# Fitting a nanobody to the helical face of a YdhG-like protein

The surface this nanobody covers is mostly helical, a run of small alanines and threonines flanked by charged side chains near the target's N-terminus. The target is a YdhG-like domain-containing protein from Actinomycetes. Every structure and every change in binding here is computed, not measured.

Target sequence: MPQKKTDATATALAKIAEWKDPYREIGERIHRVILDAVPELAPKMYYGAPGYAIGGQPPVLIFFRLDDDTFSLGLTEKAHHEVEEGSPHRLMQAAWVLTGIDDATEARIAEIVRRAVR

Starting nanobody: EVQLVESGGGLVQPGGSLRLSCAASGGTLTSNDNGWFRQAPGKEREFVAAIFPSKGKTAYADSVKGRFTISADNSKNTAYLQMNSLKPEDTAVYYCAKLSDDGNVDWGQGTLVTVSS

Predicted complex (target, then binder):
Amino acid sequence: MPQKKTDATATALAKIAEWKDPYREIGERIHRVILDAVPELAPKMYYGAPGYAIGGQPPVLIFFRLDDDTFSLGLTEKAHHEVEEGSPHRLMQAAWVLTGIDDATEARIAEIVRRAVR
Amino acid sequence: EVQLVESGGGLVQPGGSLRLSCAASGGTLTSNDNGWFRQAPGKEREFVAAIFPSKGKTAYADSVKGRFTISADNSKNTAYLQMNSLKPEDTAVYYCAKLSDDGNVDWGQGTLVTVSS
């Protein structure tokens, strides 16, 4: 009977549960959106925050965290990055701050996640 | 390598109460993040409650908030889950867990709670 094992799903859920509303709800919904968008992703903790990696194995590609009432979704340098079509600059967006979540936001996150794993 | 042993499960009527204990040996539990998860037959294991000692915070699943209370006694290296106003849907095997930020978890063996009239 194993007593110790890696269980990043349990750890991620506990981390999200620590957050006050609305950030707990945002975290729970994003967790599901990521796993639904790319079923090959699985939780892998990233510097103490919920992270997501192919097969749950490094490298982590996507993460989100709450710091002092700032909820952010981020891509790591190992994710696939693209410049948005028609952009007048050479910046590639890799982080977003959220204050809430709705169906449109979830749809955008799913698109971000699918692109990140290419 | 901490070993966790849950106790206090059993059969209880709806509306009743139970207190679960998680005694730890071979390492510390109660000065670390720790919590309780549960698994009903045919369902995924779900989060119940956690305590984060360094942050002075507790967290609860919405389904148990107001009814369950997590606590710990550092002198006994023992965590507790006080479960009040129990409902049939609380029936599950309850697992104690020592959590770490890297995703490693030390699990207990589980203790069965059955809520039935």

Residues are numbered sequentially along each chain, not by an antibody scheme. Each design is compared with the parent sequence, the best one up to that point.

## CDR2 and CDR3 along the helix

With Lys57 to Tyr, Asp102 to Ser and Asp106 to Leu applied, predicted binding is greatly reduced. In the parent, Lys57 of CDR2 grazes target Glu18, while in CDR3 Asp102 grazes target Met45 and Asp106 rests against target Lys4. The variant has no reliable placement on the target. Three charges disappear together, and these modest contacts do not reveal which swap matters.

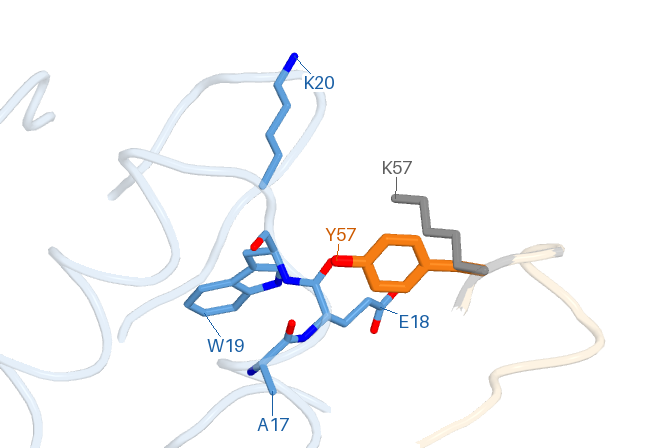
Lys57 to Tyr is laid onto the parent's pose near target Ala17, Glu18, Trp19 and Lys20, with the old side chain gray, the new one orange and the target blue. These views use one predicted model apiece and draw its polar contacts as dashes; the text counts only contacts that most of the models share.

The combination of Leu99 to Phe, Ser100 to Tyr and Asp106 to Thr is predicted to be neutral relative to the parent sequence. Phe99 presses on target Ala14, which leucine only brushes, and Tyr100 reaches target Lys4. However, Thr106 keeps only a faint touch on that lysine, and binder Asp101 loses its salt bridge to target Lys15. Gains and losses may cancel, and the swaps are not kept.

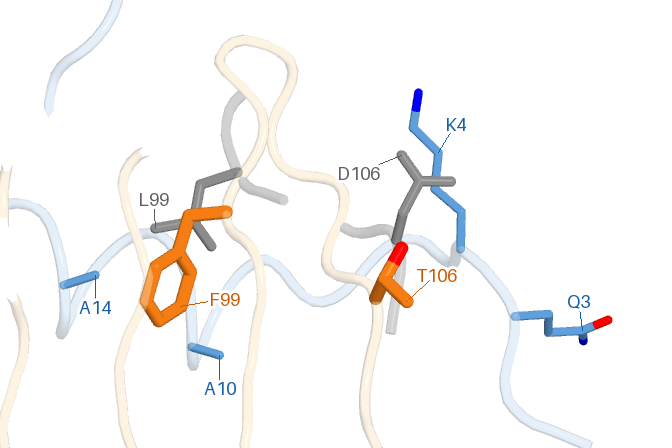
Asp106 to Thr and Leu99 to Phe are shown with target Gln3, Lys4, Ala10 and Ala14.

Ser31 to Pro, Lys57 to Ser and Asn104 to Lys are modelled as a probably neutral change. Neither Pro31 nor Ser57 holds a steady contact. Asn104 leans on target Lys4 and hydrogen bonds to target Thr6, whereas Lys104 does neither. The nanobody shifts, giving up CDR3 backbone hydrogen bonds and the Asp101 salt bridge while its framework Arg45 meets target Thr6. The contacts do not explain why this costs so little. The starting sequence remains the parent.

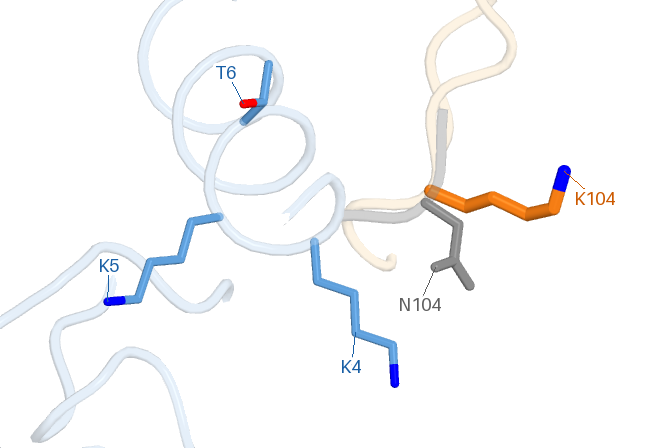
Asn104 to Lys is shown beside target Lys4, Lys5 and Thr6.

Introduced into this binder, Thr28 to Ser, Lys57 to Ser and Gly103 to Asp are a predicted improvement. Gly103 offers only a backbone hydrogen bond to target Asp7. Aspartate keeps it, settles against target Thr6, Ala8, Lys44 and Met45, forms a salt bridge with that lysine and hydrogen bonds to the methionine's backbone. A carboxylate suits a spot offering both a positive charge and a backbone donor.

Nearby, the backbone of binder Asp102 gains a hydrogen bond to target Thr11, and binder Asn104 loses its bond to target Thr6. Neither new serine makes steady contact, but no swap is isolated here. All three pass into the new parent sequence.

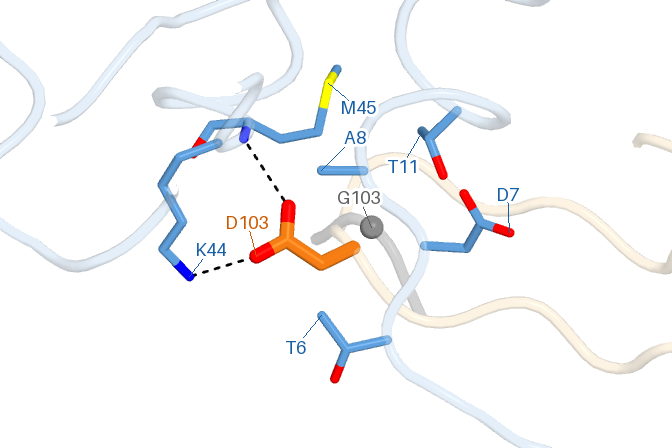
Gly103 to Asp is shown among target Thr6, Asp7, Ala8, Thr11, Lys44 and Met45.

## Around target Ala17, Glu18 and Lys4

Introduced into the parent sequence, Phe52 to Glu, Asp103 to Phe and Asp106 to Trp produce a large loss in predicted binding. No dependable pose emerges, so only the old contacts offer clues. Phe52 of CDR2 lies against target Glu18, where another glutamate could be repelled. The two aspartates form salt bridges with target Lys44 and Lys4, which aromatic rings cannot do. Any of these changes could contribute.

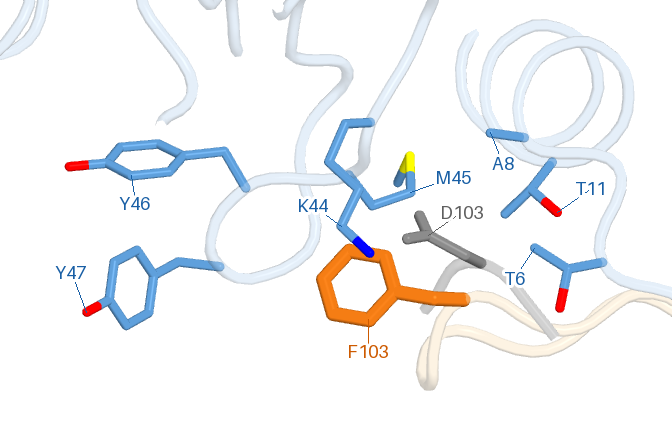
Asp103 to Phe is shown with target Thr6, Ala8, Thr11 and Lys44 through Tyr47.

With Phe52 to His, Ser100 to Asn and Asp106 to Glu applied, binding is expected to fall sharply. Yet His52 still lies on target Glu18, and Asn100 skims target Thr11 as serine does. Glu106 stays against target Lys4 but lacks the salt bridge, binder Lys55 loses its packing against target Glu18, and binder Asp33 brings a negative charge near that glutamate. Poorer charge matching may contribute, though these differences look small for so large a drop.

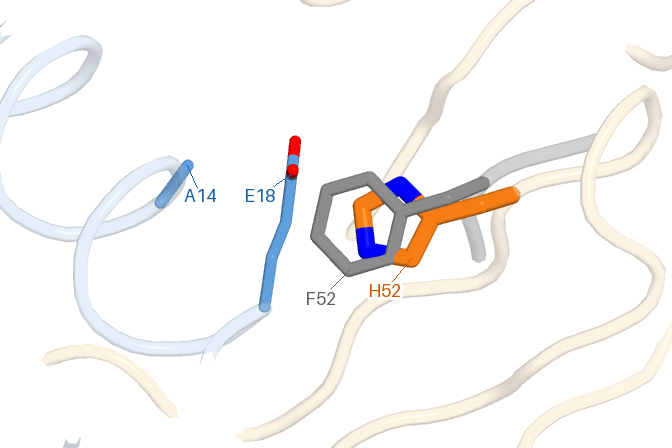
Phe52 to His is shown next to target Ala14 and Glu18.

Ala59 to Met is predicted to be strongly detrimental relative to the parent sequence. This CDR2 alanine sits directly against target Ala17, and with methionine the complex cannot be placed with confidence. Two facing methyl groups let the backbones approach closely, so the likely reason is that a longer side chain has no room, however hydrophobic it is.

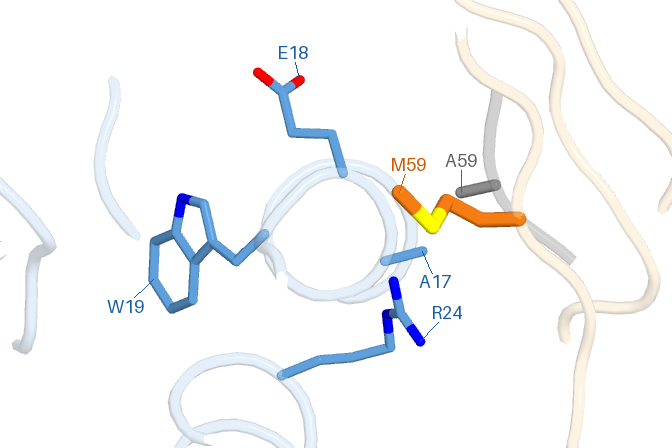
Ala59 to Met is shown with target Ala17, Glu18, Trp19 and Arg24.

Phe52 to Leu, Val105 to His and Asp106 to Ser give what is modelled as a much worse binder. In the parent, Phe52 covers target Glu18 and Asp106 pairs with target Lys4. Val105 rests on target Asp7 while its backbone bonds to that of target Lys5. The variant's position is uncertain, and with both loops altered, this design cannot assign the loss to one swap.

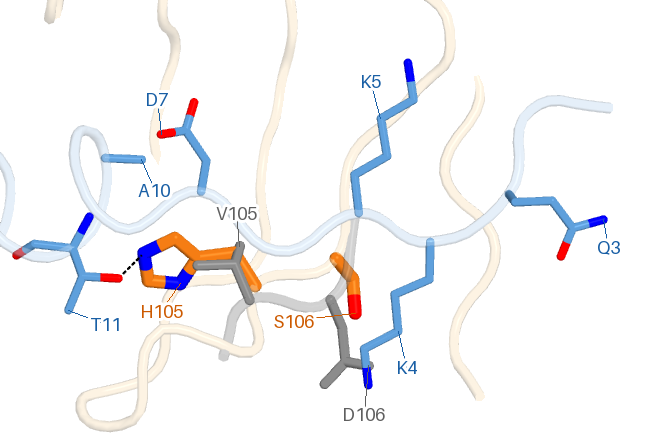
Val105 to His and Asp106 to Ser are shown with target Gln3, Lys4, Lys5, Asp7, Ala10 and Thr11.

## The CDR3 tip and the rim of the interface

Introduced into this binder, Asp103 to Glu is a predicted improvement. Glutamate preserves the salt bridge to target Lys44 and the hydrogen bonds to the backbones of target Asp7 and Met45, while its packing moves from target Thr6 to Thr11.

Elsewhere, binder Phe52 gains contact with target Ala17, and binder Leu99 replaces Phe47 against target Ala14. The binder's Asp102 hydrogen bond is lost, as is the packing of its Trp107 against target Asp7. Since the charge is unchanged, the extra methylene presumably lets the same anchor hold with a better overall fit. This design becomes the parent sequence.

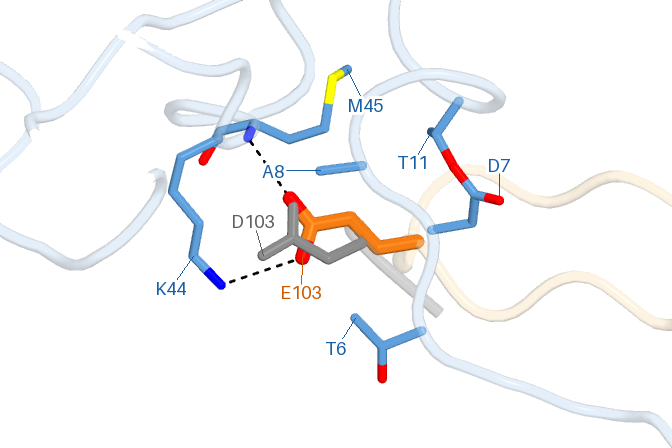
Asp103 to Glu is shown among target Thr6, Asp7, Ala8, Thr11, Lys44 and Met45.

Introduced into the parent sequence, Phe52 to Arg, Lys55 to Tyr and Glu103 to Met produce a steep loss in computed binding. The swaps remove the ring lying over target Ala17 and Glu18, the positive partner of that glutamate, and the negative partner of target Lys44. Arginine might seem a good match for a nearby acid, but no convincing pose supports the idea. Losing salt bridges in both loops is one plausible cause.

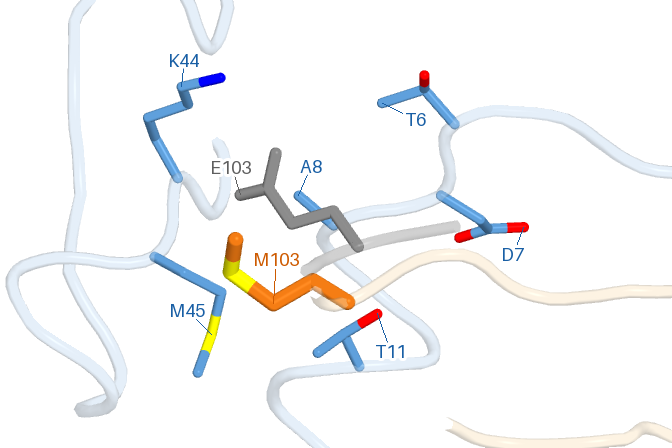
Glu103 to Met is laid onto the parent's pose beside target Thr6, Asp7, Ala8, Thr11, Lys44 and Met45.

With Thr58 to Phe applied, predicted binding is maintained. This CDR2 threonine has no lasting contact, and the ring only just reaches target Arg24. Extra bulk probably buries too little surface here to help, and the swap is not kept.

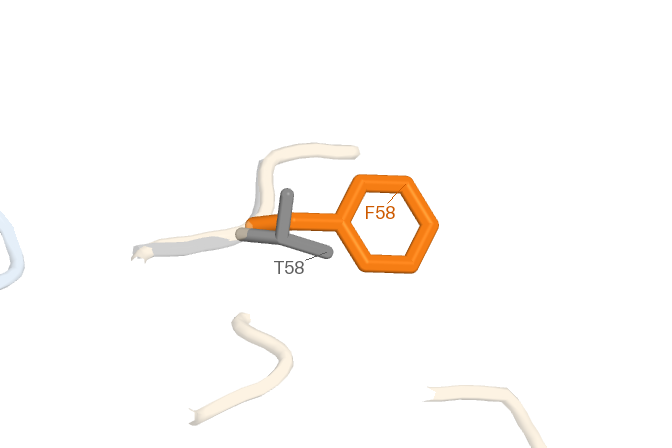
Thr58 to Phe is shown with no target residue close enough to draw.

Ser28 to Thr is expected to be neutral relative to the parent sequence. Neither side chain engages the target from this CDR1 position, although binder Phe52 loses its contact with target Ala17. Because the swap restores the starting residue, it suggests that Ser28 contributes little to the earlier gain. The parent keeps serine.

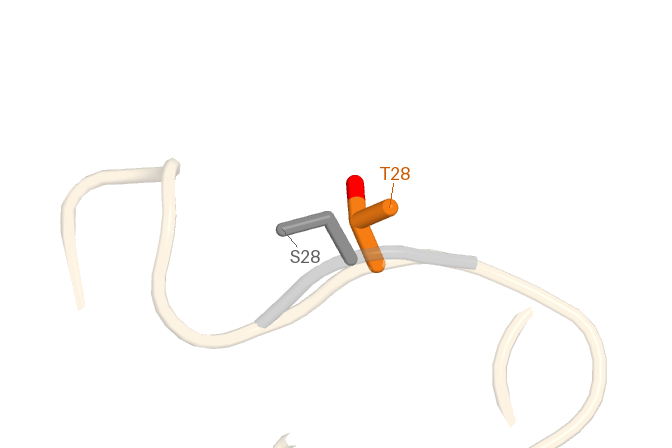
Ser28 to Thr is shown without target residues, as none lies near enough.

## Side chains facing the helix and their loop neighbors

Leu99 to Ser yields a much worse binder in the prediction. The leucine, at the base of CDR3, lies against target Ala14, and the serine variant finds no trustworthy pose. Phenylalanine is tolerated here in an earlier combination, so the position seems to need hydrophobic bulk, either to cover the helix or to support the loop.

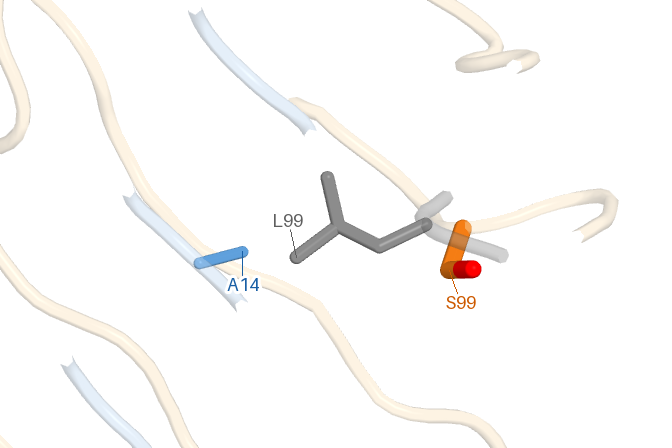
Leu99 to Ser is shown opposite target Ala14.

Introduced into this binder alone, Phe52 to Leu is a major predicted setback. Leucine still meets target Glu18 but no longer target Ala17, while binder Asn104 regains its hydrogen bond to target Thr6. The Ala17 contact also vanishes in the neutral Ser28 to Thr design, so it hardly explains the drop. With histidine also appearing in a poor design, a flat, nonpolar ring may be what matters.

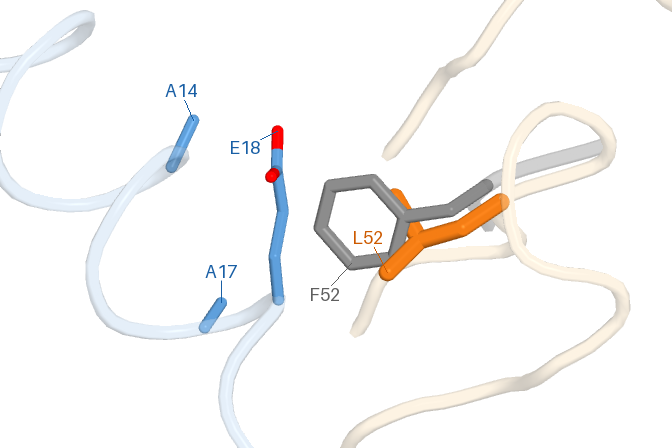
Phe52 to Leu is shown with target Ala14, Ala17 and Glu18.

Introduced into the parent sequence, Ser100 to Asp, Asp101 to Asn and Asp106 to Glu produce a loss in predicted binding. Binder positions 100 and 106 keep their contacts with target Thr11 and Lys4, but uncharged Asn101 drops the salt bridge to target Lys15. Binder Lys55 and Glu103 also pack less closely against target Glu18 and Lys44. Neutral designs lose the Asp101 bridge too, so it is unlikely to be the whole reason.

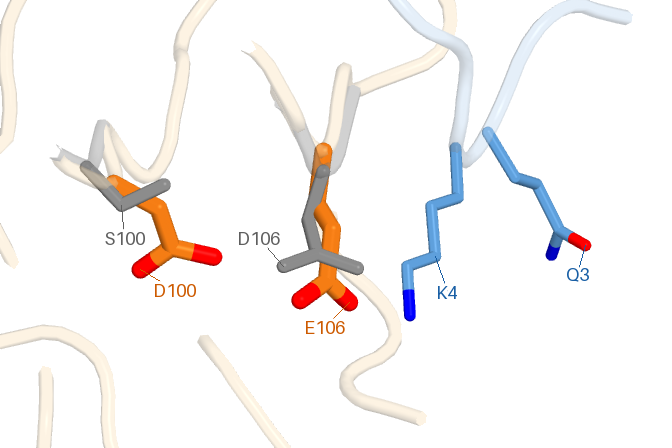
Asp106 to Glu and Ser100 to Asp are shown near target Gln3 and Lys4.

With Ser57 to Lys, Ser100 to Asn and Asn104 to Lys applied, predicted binding is enhanced. The restored Lys57 hydrogen bonds to the backbone of target Glu18, which serine does not reach. Asn100 makes no steady contact, and position 104 trades packing against target Lys4 for a light touch on target Asp7.

The nanobody shifts, bringing its Arg45 onto target Thr6, as in the earlier Lys104 design, and its Val105 backbone into a hydrogen bond with target Asp7. Binder Phe52, Leu99 and Asp101 lose their respective contacts with target Ala17, Ala14 and Lys15. The new seating may outweigh those losses, but the credit belongs to the swaps jointly, and all three are kept.

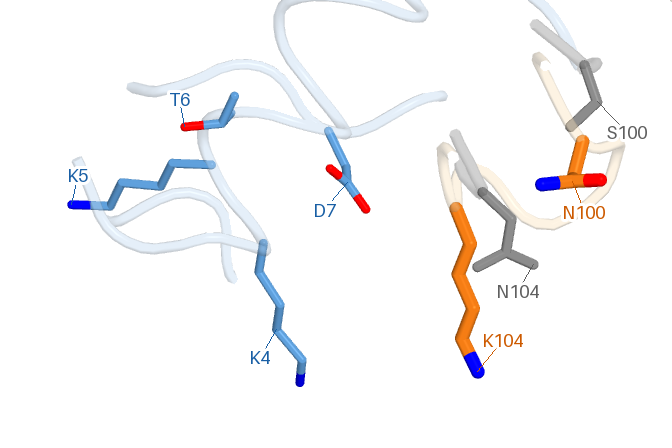
Asn104 to Lys and Ser100 to Asn are shown with target Lys4, Lys5, Thr6 and Asp7.

## The whole interface

That design is the best overall, with a confidently modelled interface and far better predicted binding than the start. Its net swaps are Thr28 to Ser, Ser100 to Asn, Gly103 to Glu and Asn104 to Lys.

Final nanobody: EVQLVESGGGLVQPGGSLRLSCAASGGSLTSNDNGWFRQAPGKEREFVAAIFPSKGKTAYADSVKGRFTISADNSKNTAYLQMNSLKPEDTAVYYCAKLNDDEKVDWGQGTLVTVSS

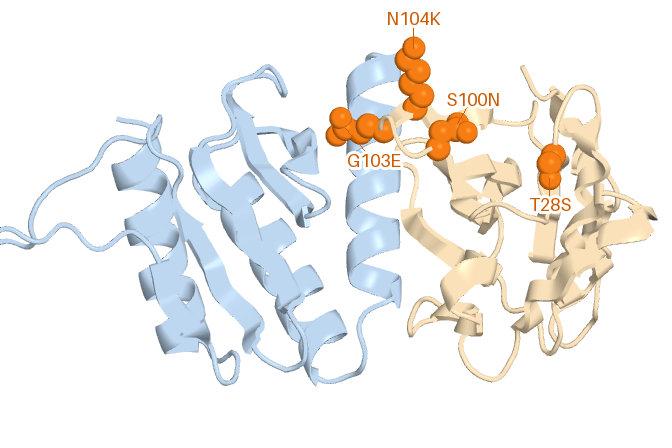
The final complex is shown with the target pale blue, the binder pale orange and the side chains that differ from the start as orange spheres.

The predictions favor a binder that covers the helix's alanines with nonpolar side chains and meets the surrounding charges with opposite ones. Framework Phe37, Phe47 and Trp107 cover target Ala10, Ala14 and Ala17, while binder Glu44, Lys55 and Asp62 pair with target Arg32, Glu18 and Arg24, although none of these is tested alone.

Single swaps give the firmest guidance. They favor phenylalanine at binder position 52, a small residue at 59, hydrophobic bulk at 99, and glutamate over aspartate at 103, where the acid reaches target Lys44 and the Met45 backbone. Binder positions 28 and 58 tolerate the swaps tried. Replacing Asp106 usually accompanies a loss, but always alongside other swaps. Above all, the predictions argue against removing the ring at 52, crowding 59 or making 99 small and polar, and, less directly, against giving up the acid at 103.